A binder for the YqcC-like domain-containing protein of Marinomonas had to cover a chemically mixed surface, where aromatic and aliphatic side chains lay beside charges of both signs on helices and their neighbouring loops. The problem was to bury nonpolar surface without leaving polar groups stripped of water and unpaired. The structures and the changes in binding described here all came from computation, not experiment.

The target sequence was: MVVDIKRYHDLADLVLDLEVLMRESGAWECPVPTDEALQSTIPFAADSMAFNQWIRYIMVPRFKVIIEDGGVLPHSSNIADYASEANLEISQEGQRKIVHCIRMIDQLLNQRMS

The starting binder, a nanobody, was: QVQLQESGGGLVQAGESLRLSCAASGGTSSLYAMGWFRQAPGKEREFVASIDLKLPRKYAMDFVKGRFTISRDNSKNTLYLQMNSLKPEDTAVYYCAADRVGLFPGIEDKYDYWGQGTQVTVSS

Predicted complex (target, then binder):
Amino acid sequence: MVVDIKRYHDLADLVLDLEVLMRESGAWECPVPTDEALQSTIPFAADSMAFNQWIRYIMVPRFKVIIEDGGVLPHSSNIADYASEANLEISQEGQRKIVHCIRMIDQLLNQRMS
Amino acid sequence: QVQLQESGGGLVQAGESLRLSCAASGGTSSLYAMGWFRQAPGKEREFVASIDLKLPRKYAMDFVKGRFTISRDNSKNTLYLQMNSLKPEDTAVYYCAADRVGLFPGIEDKYDYWGQGTQVTVSS
């Protein structure tokens, strides 16, 4: 089956939306993780960096590379549950919007191809 | 379709070294991480180490830290695991695995492609 170009465009739009929401809420402003933090094997690097650092320096760059390469999309994702419990130190409305955007990303990636 | 083929396993004495190789073939640019897992008889498969193919980072678990080194060649199609100071508890089938996303290096379920495994046996 030829790759569904719409799915890549939808993912690109959601990743852009996520960056916009993080900038609007102030969550985008965070330091570059240390080299040691980047070596974490714990999910979301929860032992070594804040969740907004993980989004900005791990998640967003990875998805941009996948979209740019036209690579095979992951078949499962469950980032939004972690996001709903994360401490982003922003308003409740800001966090709700970010979590919703991440849930839309999860749903897109969990969608079966048919 | 991506295929992974391990080599370099065998029988060695405790304290010796062994280098495993994993050749990726039939591949696309869809791979964003590659790594090693191992499974001892009767145990669950466990993460050993991985390396990011697109971003400059690598990962290792504490129990192999200082004894094992993960690396790749410049072409990005061969992954190595250098295993030094081998102990009998390192005896396992070692699997090469590849991940299309590269977000969760320690999570087995995130790896989409797997090799057949190569046996490493360390006798005392």
């Amino acid at each position: 089956m030829v790759v569904d170009i719409k799915r890549y465009h939808d993912l690109a739009d959601l990743v852009l939306d996520l960056e916009v929401l993080m900038r609007e809420s102030g969550a985008w402003e965070c330091p570059v993780p240390t080299d040691e933090a980047l070596q974490s094997t714990i999910p979301f690097a929860a032992d070594s960096m804040a969740f907004n650092q993980w989004i900005r320096y791990i998640m967003v760059p990875r998805f941009k590379v996948i979209i740019e390469d036209g690579g095979v999309l992951p078949h499962s994702s469950n980032i939004a549950d972690y996001a709903s419990e994360a401490n982003l130190e922003i308003s409740q409305e800001g966090q709700r919007k970010i979590v919703h955007c991440i849930r839309m990303i999860d749903q897109l990636l969990n969608q079966r191809m048919s | 379709q991506v295929q992974l083929q391990e080599s370099g396993g065998g029988l060695v004495q405790a304290g010796e070294s062994l280098r495993l190789s994993c050749a990726a073939s039939g591949g696309t640019s869809s791979l964003y991480a590659m790594g090693w897992f191992r499974q001892a008889p009767g145990k669950e498969r466990e993460f050993v180490a991985s390396i990011d193919l697109k971003l400059p980072r690598k990962y290792a678990m504490d129990f192999v830290k200082g004894r094992f080194t993960i690396s790749r060649d410049n072409s990005k199609n061969t992954l190595y695991l250098q295993m030094n100071s081998l102990k009998p508890e390192d005896t396992a089938v070692y699997y090469c695995a590849a991940d299309r996303v590269g977000l969760f290096p320690g999570i087995e379920d995130k790896y989409d492609y797997w090799g057949q495994g190569t046996q490493v046996t360390v006798s005392s």

Residues were numbered sequentially along each chain, not by an antibody scheme. Each mutant was made from, and compared with, the best design so far, called the parent.

The first mutant, K54→M/L55→Q, altered CDR2, where K54 lay against target V65 and formed a salt bridge with target D69, and L55 rested on target R62. Set against the parent, its predicted binding was inferior. No reliable pose emerged. Losing either the charge pair or the leucine's nonpolar contact could have been responsible.

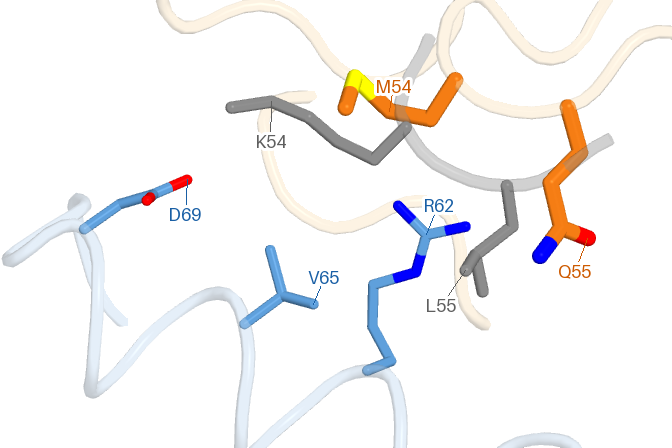
K54→M/L55→Q near target R62, V65 and D69, with old side chains gray, new ones orange and target residues blue. The close-ups each come from a single predicted structure, whose polar contacts are dashed; a bond that most other predictions lack is treated as absent in the text.

The swap K54→R exchanged that same lysine, the partner of target V65 and D69, for another cation. It helped predicted binding and was carried forward. R54 only grazed target R62 and D69 in this model, so the contacts did not explain the gain, although arginine offers more reach and more hydrogen-bond donors.

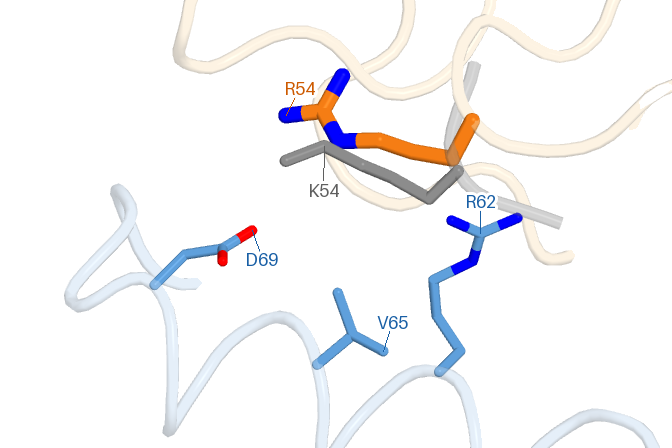
K54→R beside target R62, V65 and D69.

In CDR3, L103→I/F104→V changed a leucine nestled among target W54, I58, R62 and F63, and a phenylalanine lying against target P43, F44 and W54. This mutant was predicted to bind far less tightly than the parent, and it could not be placed with confidence. Both replacements were still hydrophobic, suggesting that this patch also required a shape or size that the β-branched pair lacked.

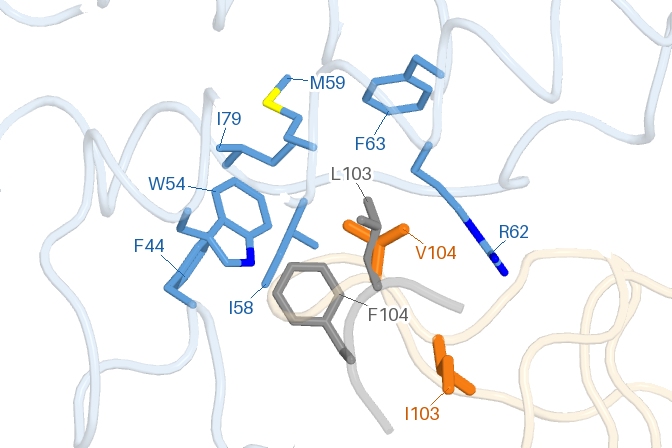
L103→I/F104→V among target F44, W54, I58, R62 and F63.

L31→V/V101→D combined a CDR1 position lacking steady target contact with a CDR3 valine that touched target P74 and hydrogen-bonded through its backbone to target R62. The computed effect on binding was positive, and both swaps were kept. V31 made no steady contact either, and D101 preserved both of the valine's interactions. Elsewhere, binder R100 gained packing against target H75, and binder K110 a hydrogen bond to the backbone of target S76. The aspartate may have settled the loop or complemented target R62, but it was not tested alone.

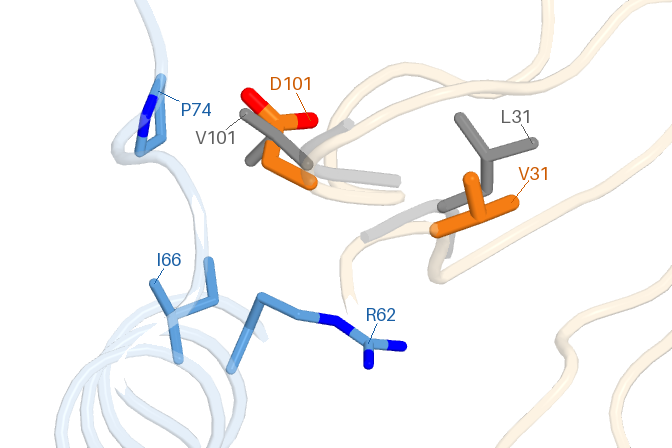
L31→V/V101→D with target R62, I66 and P74.

R54→I replaced the CDR2 arginine, which in the new parent formed a salt bridge with target D69. With this swap, recognition of the target was expected to deteriorate sharply. No dependable pose was found. Together with the earlier methionine mutant, the result pointed to a need for positive charge opposite target D69.

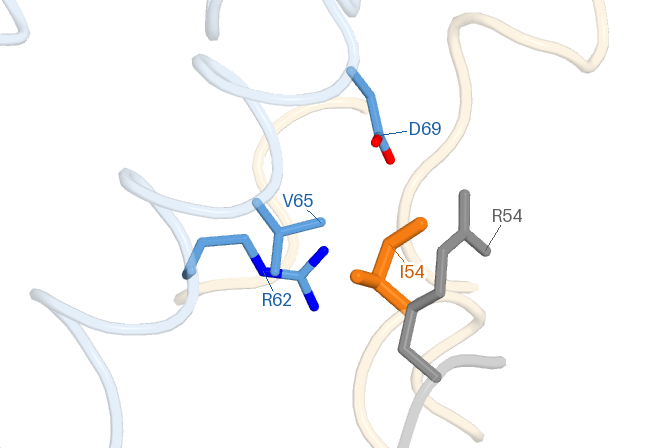
R54→I beside target R62, V65 and D69.

D101→G removed the CDR3 side chain that leaned on target P74. Under this swap, predicted affinity went down. The backbone hydrogen bond to target R62 survived, but the proline contact vanished. That loss, the missing charge or glycine's greater flexibility could each have contributed.

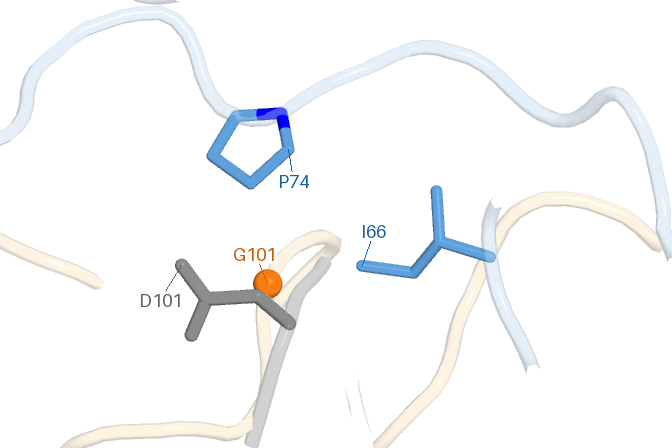
D101→G near target I66 and P74.

P56→R/P105→G replaced two prolines, one in CDR2 brushing target Q39 and one in CDR3 brushing target S40. Compared with the parent, modelled binding was far inferior, and the pose was uncertain. Such light contacts hardly accounted for so large a loss. Because proline restricts the backbone, one or both may have held a loop in its binding shape.

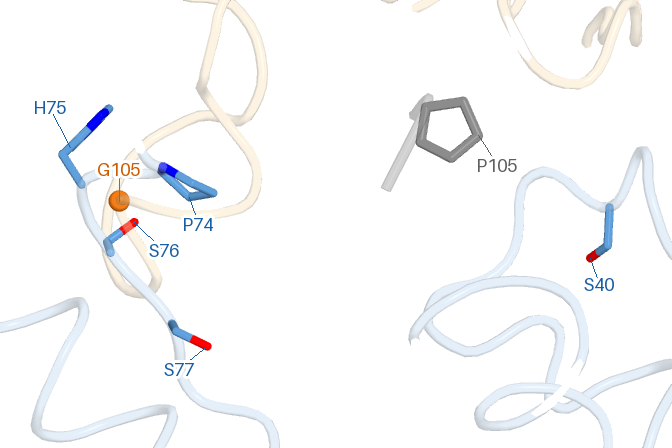
P105→G, with the mutant laid onto the parent's pose, shown with target S40, P74, H75 and S76.

G102→L/G106→I added side chains to two CDR3 glycines, the first without steady target contact and the second just reaching target T41. The change badly hurt predicted binding and left no trustworthy pose. Glycine permits tight turns and close approach, so the added bulk may have distorted the loop or crowded the interface.

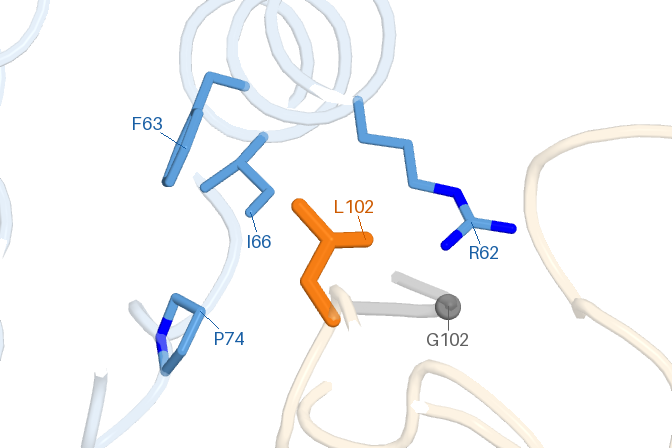
G102→L near target R62, F63, I66 and P74.

Back in CDR2, L55→I/Y59→R altered a leucine that by now only skimmed target R62 and a tyrosine resting on target Q39. The mutant was computed to bind much less tightly than the parent. I55 lightly touched target P61 and R62, while R59 scarcely reached target Q39. Binder K58 lost its backbone hydrogen bond to target Q39, and binder K110 its bond to target S76, suggesting a disturbance that spread beyond the swapped positions.

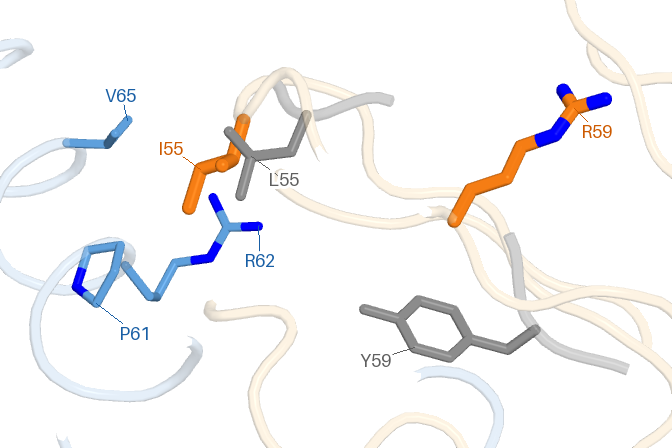
L55→I/Y59→R, with the parent laid onto the mutant's pose, shown with target P61, R62 and V65.

R57→L/R100→T removed two arginines. R57 in CDR2 lay along target L38 and Q39, while R100 in CDR3 contacted target V72 and H75 and hydrogen-bonded to the latter. The predicted effect was strongly negative. L57 merely grazed target L38, T100 made no steady contact, and binder K58 lost its bond to target Q39, although binder R54 gained contact with target V65. The shorter side chains probably could not span the same gaps.

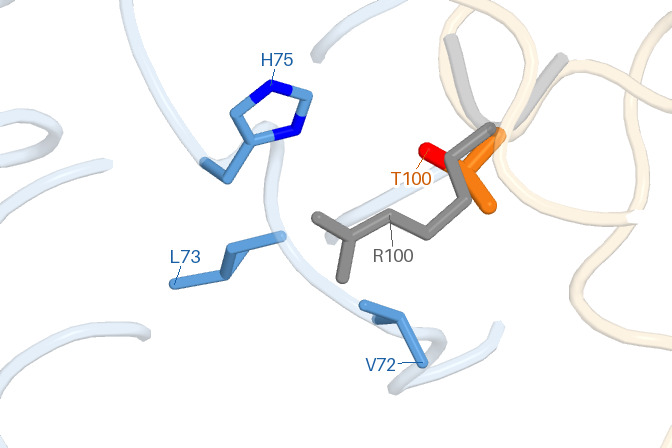
R100→T beside target V72, L73 and H75.

L55→F/I107→V enlarged the CDR2 leucine that skimmed target R62 and trimmed a CDR3 isoleucine seated on target P43. Recognition of the target was expected to improve, and this mutant became the parent. F55 lay against target P61 and R62, whereas V107 kept only a light touch on target P43. Binder R54 gained packing against target V65, and binder R57 came close to the like-charged target R62. The broad aromatic face plausibly outweighed that repulsion, though neither swap was isolated.

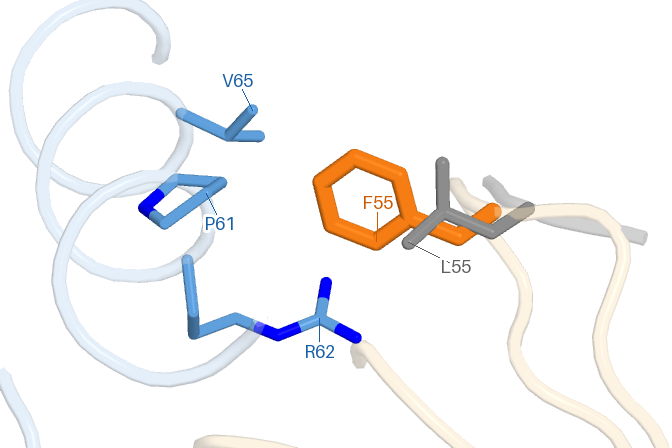
L55→F beside target P61, R62 and V65.

L103→F/D112→H changed the CDR3 leucine enclosed by target W54, I58, R62 and F63, along with an aspartate hydrogen-bonded to target H75. Under these swaps, computed affinity fell steeply. F103 reached target M59 and P74 but left target I58, and H112 only brushed target H75. Hydrogen bonds from binder Y32 to target D69 and from binder R100 to target H75 also disappeared, so the new packing apparently could not offset the polar losses.

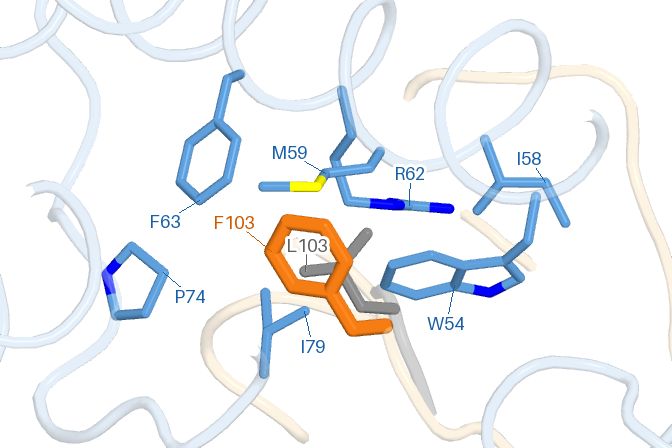
L103→F among target W54, I58, M59, R62, F63 and P74.

R100→L/D101→W made two charged CDR3 neighbours hydrophobic. R100 had hydrogen-bonded to target H75, and D101 had touched target P74 while its backbone bonded to target R62. Against the parent, predicted binding was inferior. L100 rested on target V72, and W101 kept the aspartate's contacts while adding target F63 and L109. The extra nonpolar contact seemingly did not repay the lost charges and the bond to target H75.

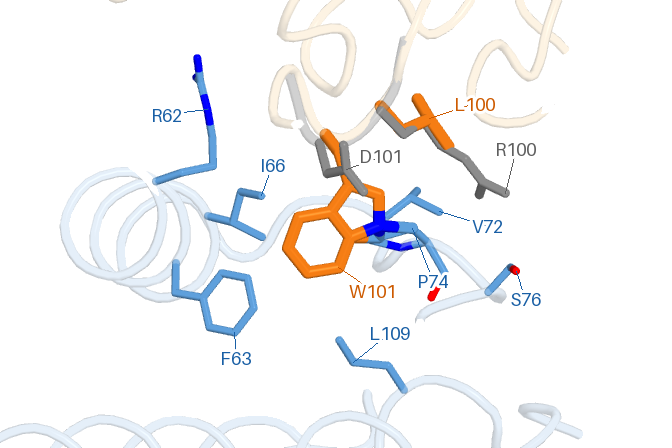
R100→L/D101→W with target R62, F63, V72, P74 and L109.

L103→F was then made alone, at the leucine surrounded by target W54, I58, R62 and F63. It greatly hurt modelled binding. The ring again traded target I58 for M59, and binder K110 lost its hydrogen bond to target S76. This swap thus sufficed for a large loss even with binder D112 intact, probably because the ring fitted the hollow poorly and shifted CDR3.

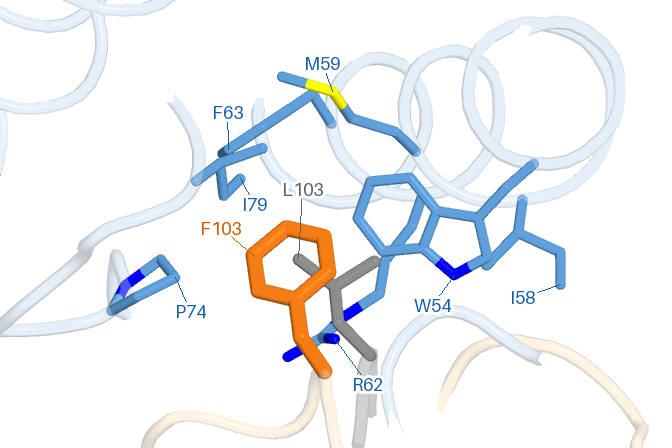
L103→F among target W54, I58, M59, R62 and F63.

F55→K/R57→V replaced the CDR2 ring covering target P61 and R62, and the arginine that touched target L38 and lay near target R62. The computed effect on binding was strongly negative. K55 put its own positive charge beside target R62, V57 barely reached target L38 and Q39, and binder R54 slipped off target V65. Packing had apparently been surrendered while the repulsion merely moved.

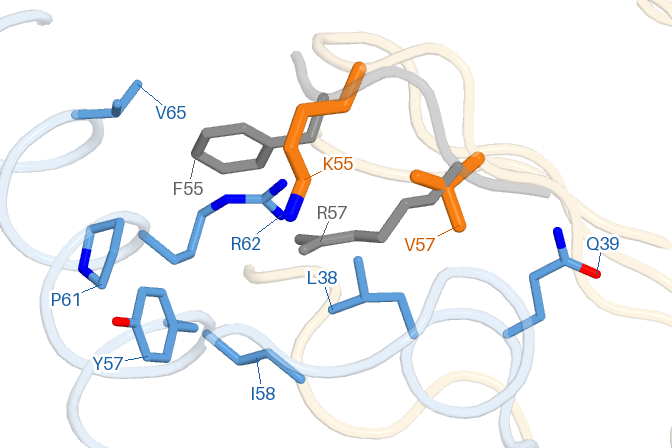
F55→K/R57→V with target L38, Q39, P61, R62 and V65.

R57→M/V107→I neutralized that same arginine near target L38 and R62, and restored isoleucine where the CDR3 valine grazed target P43. Recognition of the target was predicted to deteriorate. M57 kept contact with target L38, and I107 settled against target P43. Target R62, however, lost packing from binder Y32 and exchanged its backbone partner from binder D101 to G102, while binder K110 lost its bond to target S76. These rearrangements may have outweighed any relief of repulsion.

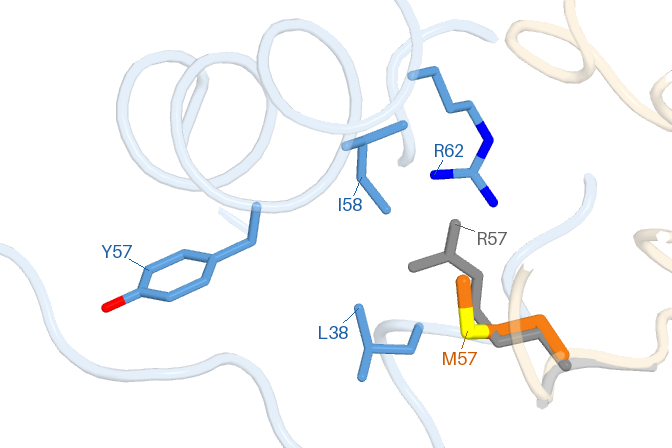
R57→M near target L38, Y57, I58 and R62.

The best design therefore carried L31→V/K54→R/L55→F/V101→D/I107→V. It was predicted to bind far better than the starting nanobody, through a confidently modelled interface.

Its sequence was: QVQLQESGGGLVQAGESLRLSCAASGGTSSVYAMGWFRQAPGKEREFVASIDLRFPRKYAMDFVKGRFTISRDNSKNTLYLQMNSLKPEDTAVYYCAADRDGLFPGVEDKYDYWGQGTQVTVSS

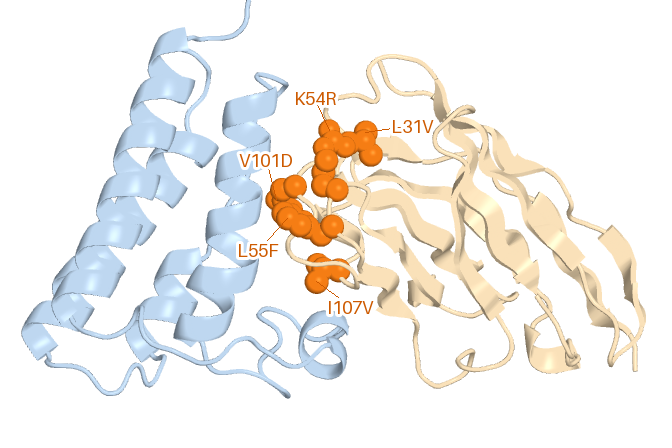
The final complex, with the target pale blue, the binder pale orange and side chains that differ from the start as orange spheres.

Overall, the predictions favored a binder that filled the hydrophobic patch around target W54 with leucine at 103 and phenylalanine at 104. Target R62 was best surrounded by a salt bridge from binder D52, aromatic faces at 32 and 55, and a backbone hydrogen bond from 101, where aspartate also touched target P74. Target D69 called for a cation at binder position 54, preferably arginine, alongside a hydrogen bond from binder Y32. At the edges, the favored binder held target H75 with R100 and D112, target S76 with K110, and target L38 and Q39 with R57 and Y59.

The predictions disfavored phenylalanine at binder position 103, isoleucine at 54 and glycine at 101. On the weaker evidence of paired swaps, they also argued against β-branching at 103 and 104, lysine at 55, replacing the arginines at 57 and 100, and disturbing the prolines and glycines that probably shaped the loops.